Designing a minibinder for a DUF3775 domain-containing protein

The target is a DUF3775 domain-containing protein from Breoghania sp.

Target sequence: MPRLRRLSISRSKLGLVIDMARSGTSAPGRVIETSRVMDAANDVLTLHLEEMNKLAQCDLLALAWLGREGAPAMELEDFRLDARRAWTRATASYLASMSELGDFLENAISTLEKAPPPHTPPPQGEEAR

Starting binder sequence: MDTDRAFRRFLRALRRLLRSGSPAGRRALIEAFLELDRRLDRWDEEPGEESQERKRRVLEALA

The two are predicted to dock like this:
Amino acid sequence: MPRLRRLSISRSKLGLVIDMARSGTSAPGRVIETSRVMDAANDVLTLHLEEMNKLAQCDLLALAWLGREGAPAMELEDFRLDARRAWTRATASYLASMSELGDFLENAISTLEKAPPPHTPPPQGEEAR
Amino acid sequence: MDTDRAFRRFLRALRRLLRSGSPAGRRALIEAFLELDRRLDRWDEEPGEESQERKRRVLEALA
């Protein structure tokens, strides 16, 4: 049994990306040295994303977009297709530059975990959930 | 040790440094990054100029 919704990224790896994306966001009034360390943490996030294969990066991009839009789970495949068309060698940097990446990914995961898989008969419409 | 574990060690060291701000904490973070960097080199058998520049930038920021 592989991943959430057969995504090419494990739930565990999604959690790691979320943790890394949030690591430097909550230190107001910190010294300049802390700011440099937070910039370094963002570069390490980019390195982590760059080591993933293209399909994994595309699925992260799709999740980030779905979570950013607050879109319903049924739109996941549309976002996955969009991400594959949009992918470039700069996709990892683009994802890391999203200051709310962690929030977007958590929102997407929550949406997907609440909805049944797409081939499960829907009891009502999408909005009924 | 796989790469995910190296990233988690880096993240743990980072959180520790942000709490303490100590010179020992900074050294531990540098060590965690060097371990991570060693793993990434095996992963990226043909590292590009952008990746090497990013790693150099991280070391400069942590030093």

All structures and binding outcomes here are computed predictions, and none comes from an experiment.

What happens when the binder changes from V to A at position 58? The mutation is predicted to weaken binding sharply. V58, in the third helix, rests against the target's A40 and V44, and with alanine no reliable complex emerges. The branched side chain probably fills a space that a lone methyl group cannot. The starting design remains the parent sequence, the best so far and the basis for the next trial.

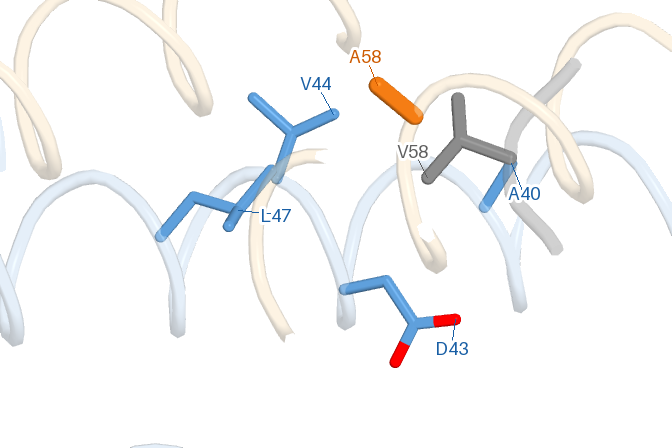
V to A at position 58, overlaid on the parent's pose near target A40, D43, V44 and L47, with the old side chain gray, the new one orange and target residues blue. These views use one predicted model apiece and draw its polar contacts as dashes; only those that persist from model to model count as bonds in the text.

How about S to T at position 51, in the same helix? This variant outperforms the parent by a wide margin in silico. Serine only grazes the target's L47 and E50, whereas threonine hydrogen bonds to E50, perhaps because its extra methyl group steadies the hydroxyl. The gain comes even though binder L18 loses a backbone hydrogen bond to target R30 and binder R26 loses its salt bridge to target E33. T51 joins the parent sequence.

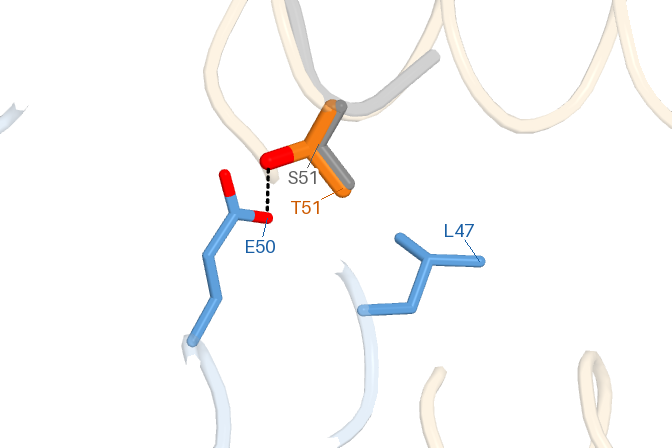
S to T at position 51, beside target L47 and E50.

What does A to L at position 61 do? It is predicted to strengthen binding. Near the end of the third helix, alanine touches only the target's R36. Leucine also reaches D39 and A40, and its backbone hydrogen bonds to R36. Covering more of the target helix plausibly explains the gain, although contacts shift elsewhere too, with binder L14 meeting target A41 and binder R54 losing a salt bridge to target D43. L61 is carried forward.

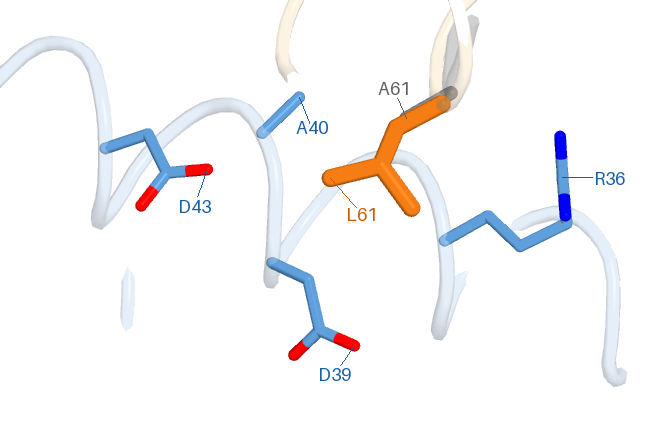
A to L at position 61, with target R36, D39, A40 and D43.

How does K to Q at position 55 fare? The result is a much poorer predicted binder. Both side chains lie against the target's L47, and the small shifts elsewhere, including a lost hydrogen bond from binder T3 to target E51, offer no clear explanation. Lysine's positive charge may suit this acidic stretch of the target, but that is conjecture. K55 stays.

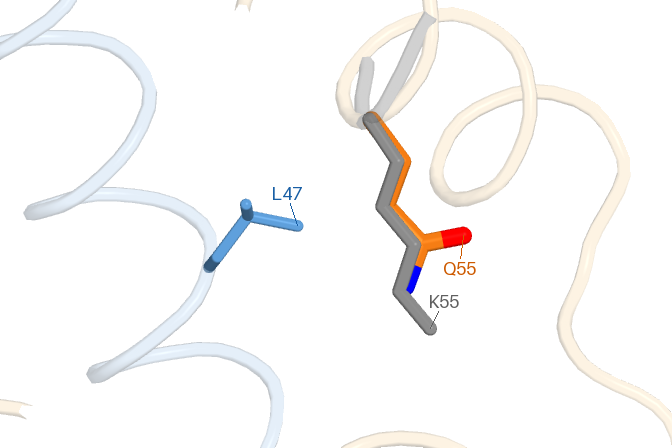
K to Q at position 55, next to target L47.

What comes of L to Y at position 14, in the first helix? Predicted binding is essentially unchanged. Leucine contacts the target's A41, while tyrosine also covers S23, V37 and M38 and hydrogen bonds to the S23 backbone. Losses elsewhere, including the salt bridge from binder R15 to target D19, may offset this broader footprint. The parent keeps L14.

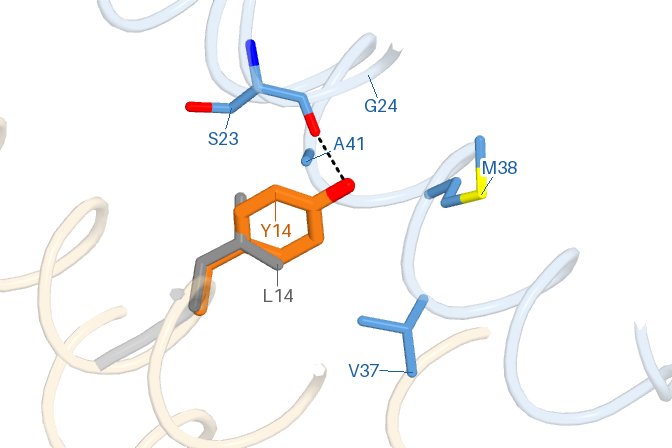
L to Y at position 14, among target S23, V37, M38 and A41.

And F to T at position 33, in the second helix? The variant badly underperforms in silico. F33 lays its ring against the target's V44 and L47, and with threonine the binder has no dependable docked position. A small, polar side chain probably leaves this hydrophobic surface poorly covered, so F33 is retained.

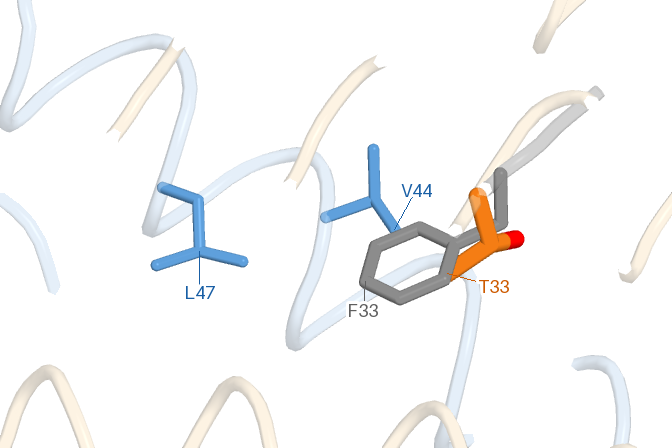
F to T at position 33, facing target V44 and L47.

What is the effect of L to F at position 18? The variant and the parent are about level in silico. This first-helix residue trades contact with the target's M38 for A27, P28 and V37, while binder R15 loses its salt bridge to target D19. The site seems to accommodate either hydrophobic shape, and the parent stays as it is.

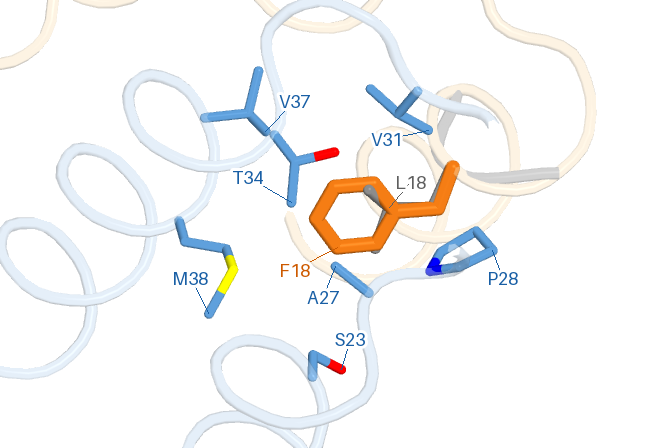
L to F at position 18, near target A27, P28, V37 and M38.

How does the same swap, L to F, play out at position 29? It is predicted to weaken binding severely. L29, in the second helix, only brushes the target's V37, yet phenylalanine leaves the placement of the binder uncertain. So light a contact does not explain the drop, though the rigid ring might crowd the binder's own helices. The mutation is discarded.

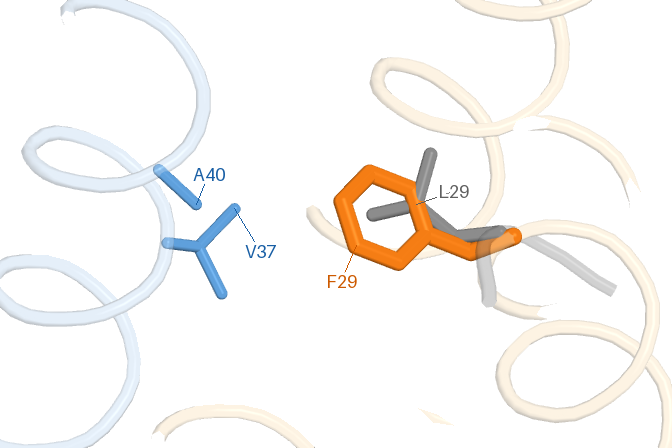
L to F at position 29, with target V37 and A40.

What about T to N at position 51? This makes a far poorer predicted binder. Asparagine settles against the target's L47 without threonine's hydrogen bond to E50, and binder K55 and D4 lose their packing on target L47 and L16, respectively. Serine and asparagine can both donate hydrogen bonds, so threonine's advantage probably lies in how it positions its donor. T51 remains.

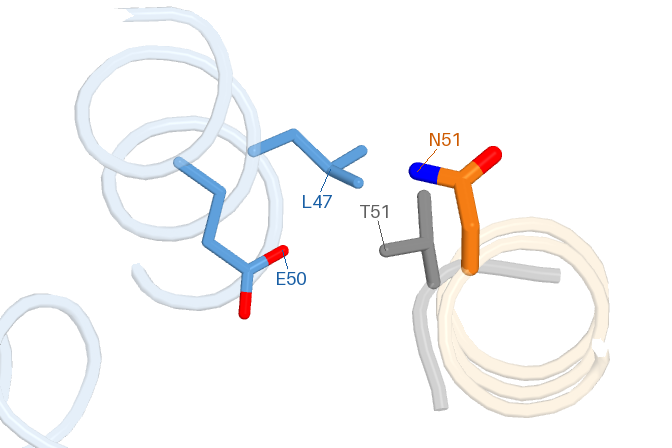
T to N at position 51, beside target L47 and E50.

Where does F to P at position 7 lead? The variant falls far below the parent in silico. F7 nestles among the target's M20, V44 and H48, and proline yields no convincing bound arrangement. It removes the aromatic ring and is also likely to distort the first helix, two effects this trial cannot separate. The parent keeps F7.

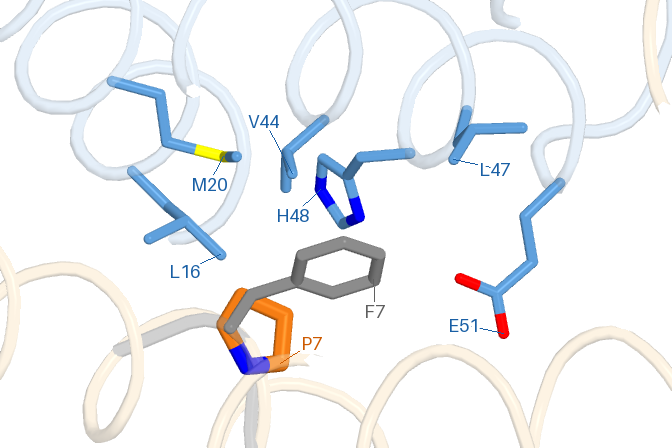
F to P at position 7, among target L16, M20, V44 and H48.

What follows from F to R at position 10, one helical turn along? Binding is predicted to be much weaker. F10 presses against the target's V44, and the arginine variant has no trustworthy docking. Placing a charge against this nonpolar patch is probably costly, because it must shed water without an obvious partner. F10 stays.

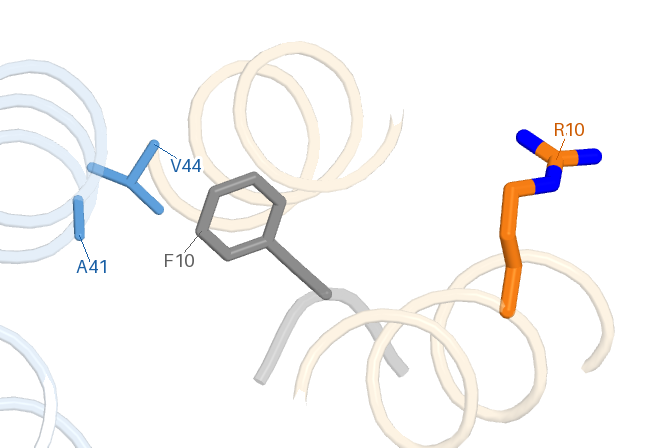
F to R at position 10, overlaid on the parent's pose near target A41 and V44.

How does the design respond to E to K at position 60? Predicted binding hardly moves. Either residue hydrogen bonds to the target's R36 through its own backbone, which likely explains why reversing the side chain's charge matters so little. E60 is left in place.

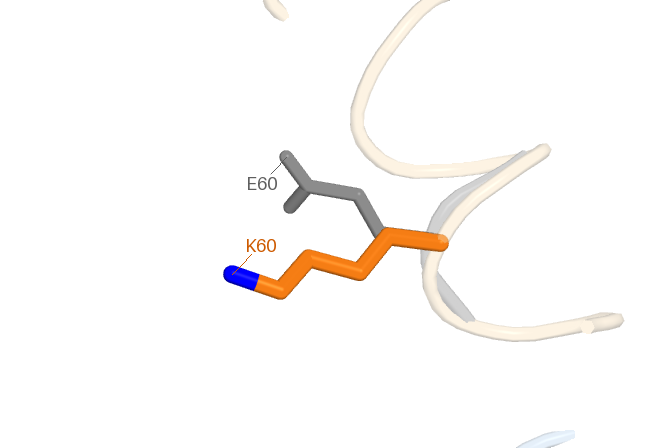
E to K at position 60, with no target residue close enough to be drawn.

What does R to Y at position 26 bring? The variant underperforms heavily in silico. In the current parent, this second-helix arginine forms a salt bridge with the target's E33, despite lying near the like-charged target R36. Tyrosine instead touches I32 and V37 and hydrogen bonds to the E33 backbone. Losing the charge pair may be responsible, although the improvement at position 51 came while that same bridge dropped out. R26 is kept.

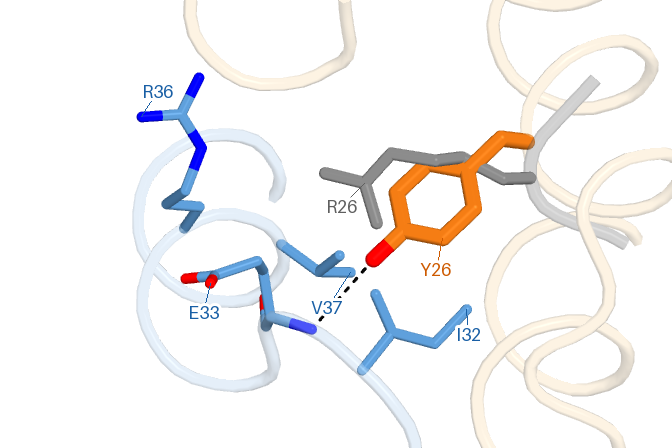
R to Y at position 26, with target I32, E33, R36 and V37.

How does L to H at position 36 compare? It gives a better predicted binder. Leucine, in the second helix, makes only glancing contact with the target's V44, while histidine both rests against target H48 and hydrogen bonds to it. Binder F7 also extends its contacts to target L16 and L45, though binder R8 loses a hydrogen bond to target S12. A polar ring appears well matched to its histidine neighbor, and H36 enters the parent sequence.

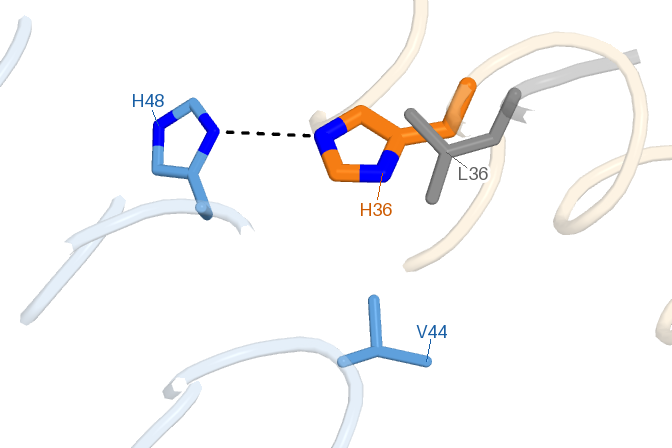
L to H at position 36, near target V44 and H48.

With H36 in place, what does L to Y at position 14 do? Again, predicted binding is about the same. Tyrosine goes beyond leucine's contact with the target's A41 to reach M20, S23, V37 and M38, but binder L18 loses its contact with M38. The larger ring may partly be taking over surface from a neighbor. L14 stays.

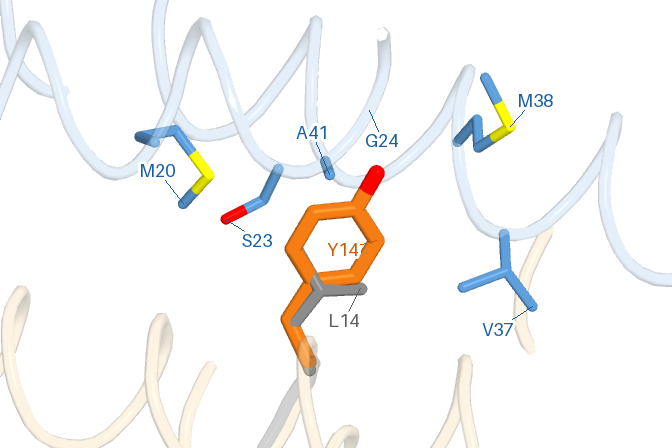
L to Y at position 14, among target M20, S23, V37, M38 and A41.

What happens with W to K at position 43? The variant performs on a par with the parent in silico. In the loop between the second and third helices, tryptophan hydrogen bonds to the target's E51, while lysine lies against it without forming a salt bridge. This particular hydrogen bond seems dispensable, and the parent is unchanged.

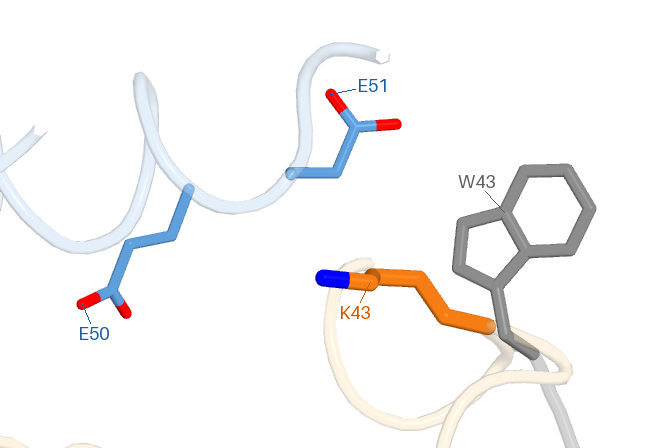
W to K at position 43, beside target E50 and E51.

And A to E at position 24, in the second helix? It makes no appreciable difference to predicted binding. Neither residue has a persistent contact with the target, so the added charge presumably faces solvent. A24 remains.

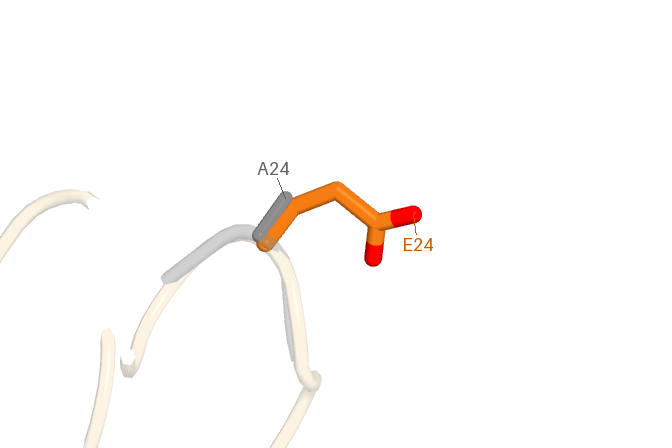
A to E at position 24, with no target residue close enough to be drawn.

The best design overall carries three mutations: S to T at position 51, A to L at position 61 and L to H at position 36. It far outperforms the starting design in silico, and its interface is modelled with confidence.

Final binder sequence: MDTDRAFRRFLRALRRLLRSGSPAGRRALIEAFLEHDRRLDRWDEEPGEETQERKRRVLELLA

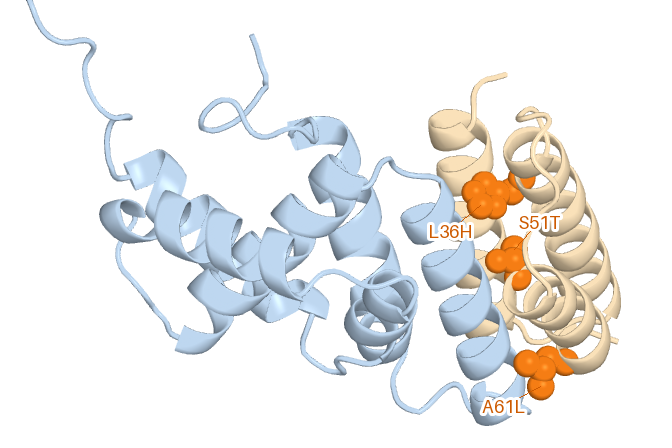
The final complex, with the target pale blue, the binder pale orange and the side chains that differ from the start as orange spheres.

Against this target, the predictions favor a hydrophobic center, with binder F7, F10, F33 and V58 gathered around target V44 and the two first-helix rings also covering target M20. Beside that center, they favor leucine at binder position 61 to span target R36, D39 and A40, threonine at 51 to hydrogen bond to target E50, and histidine at 36 to pair with target H48. They also favor keeping binder R26, K55 and L29, for less certain reasons.

The changes to avoid, by these predictions, are smaller, charged or helix-breaking residues in the hydrophobic center, asparagine at binder position 51, glutamine at 55, and the aromatic rings tried at 26 and 29. Binder positions 14, 18, 24, 43 and 60 tolerate the substitutions tested, but extra bulk or altered charge there brings no predicted gain.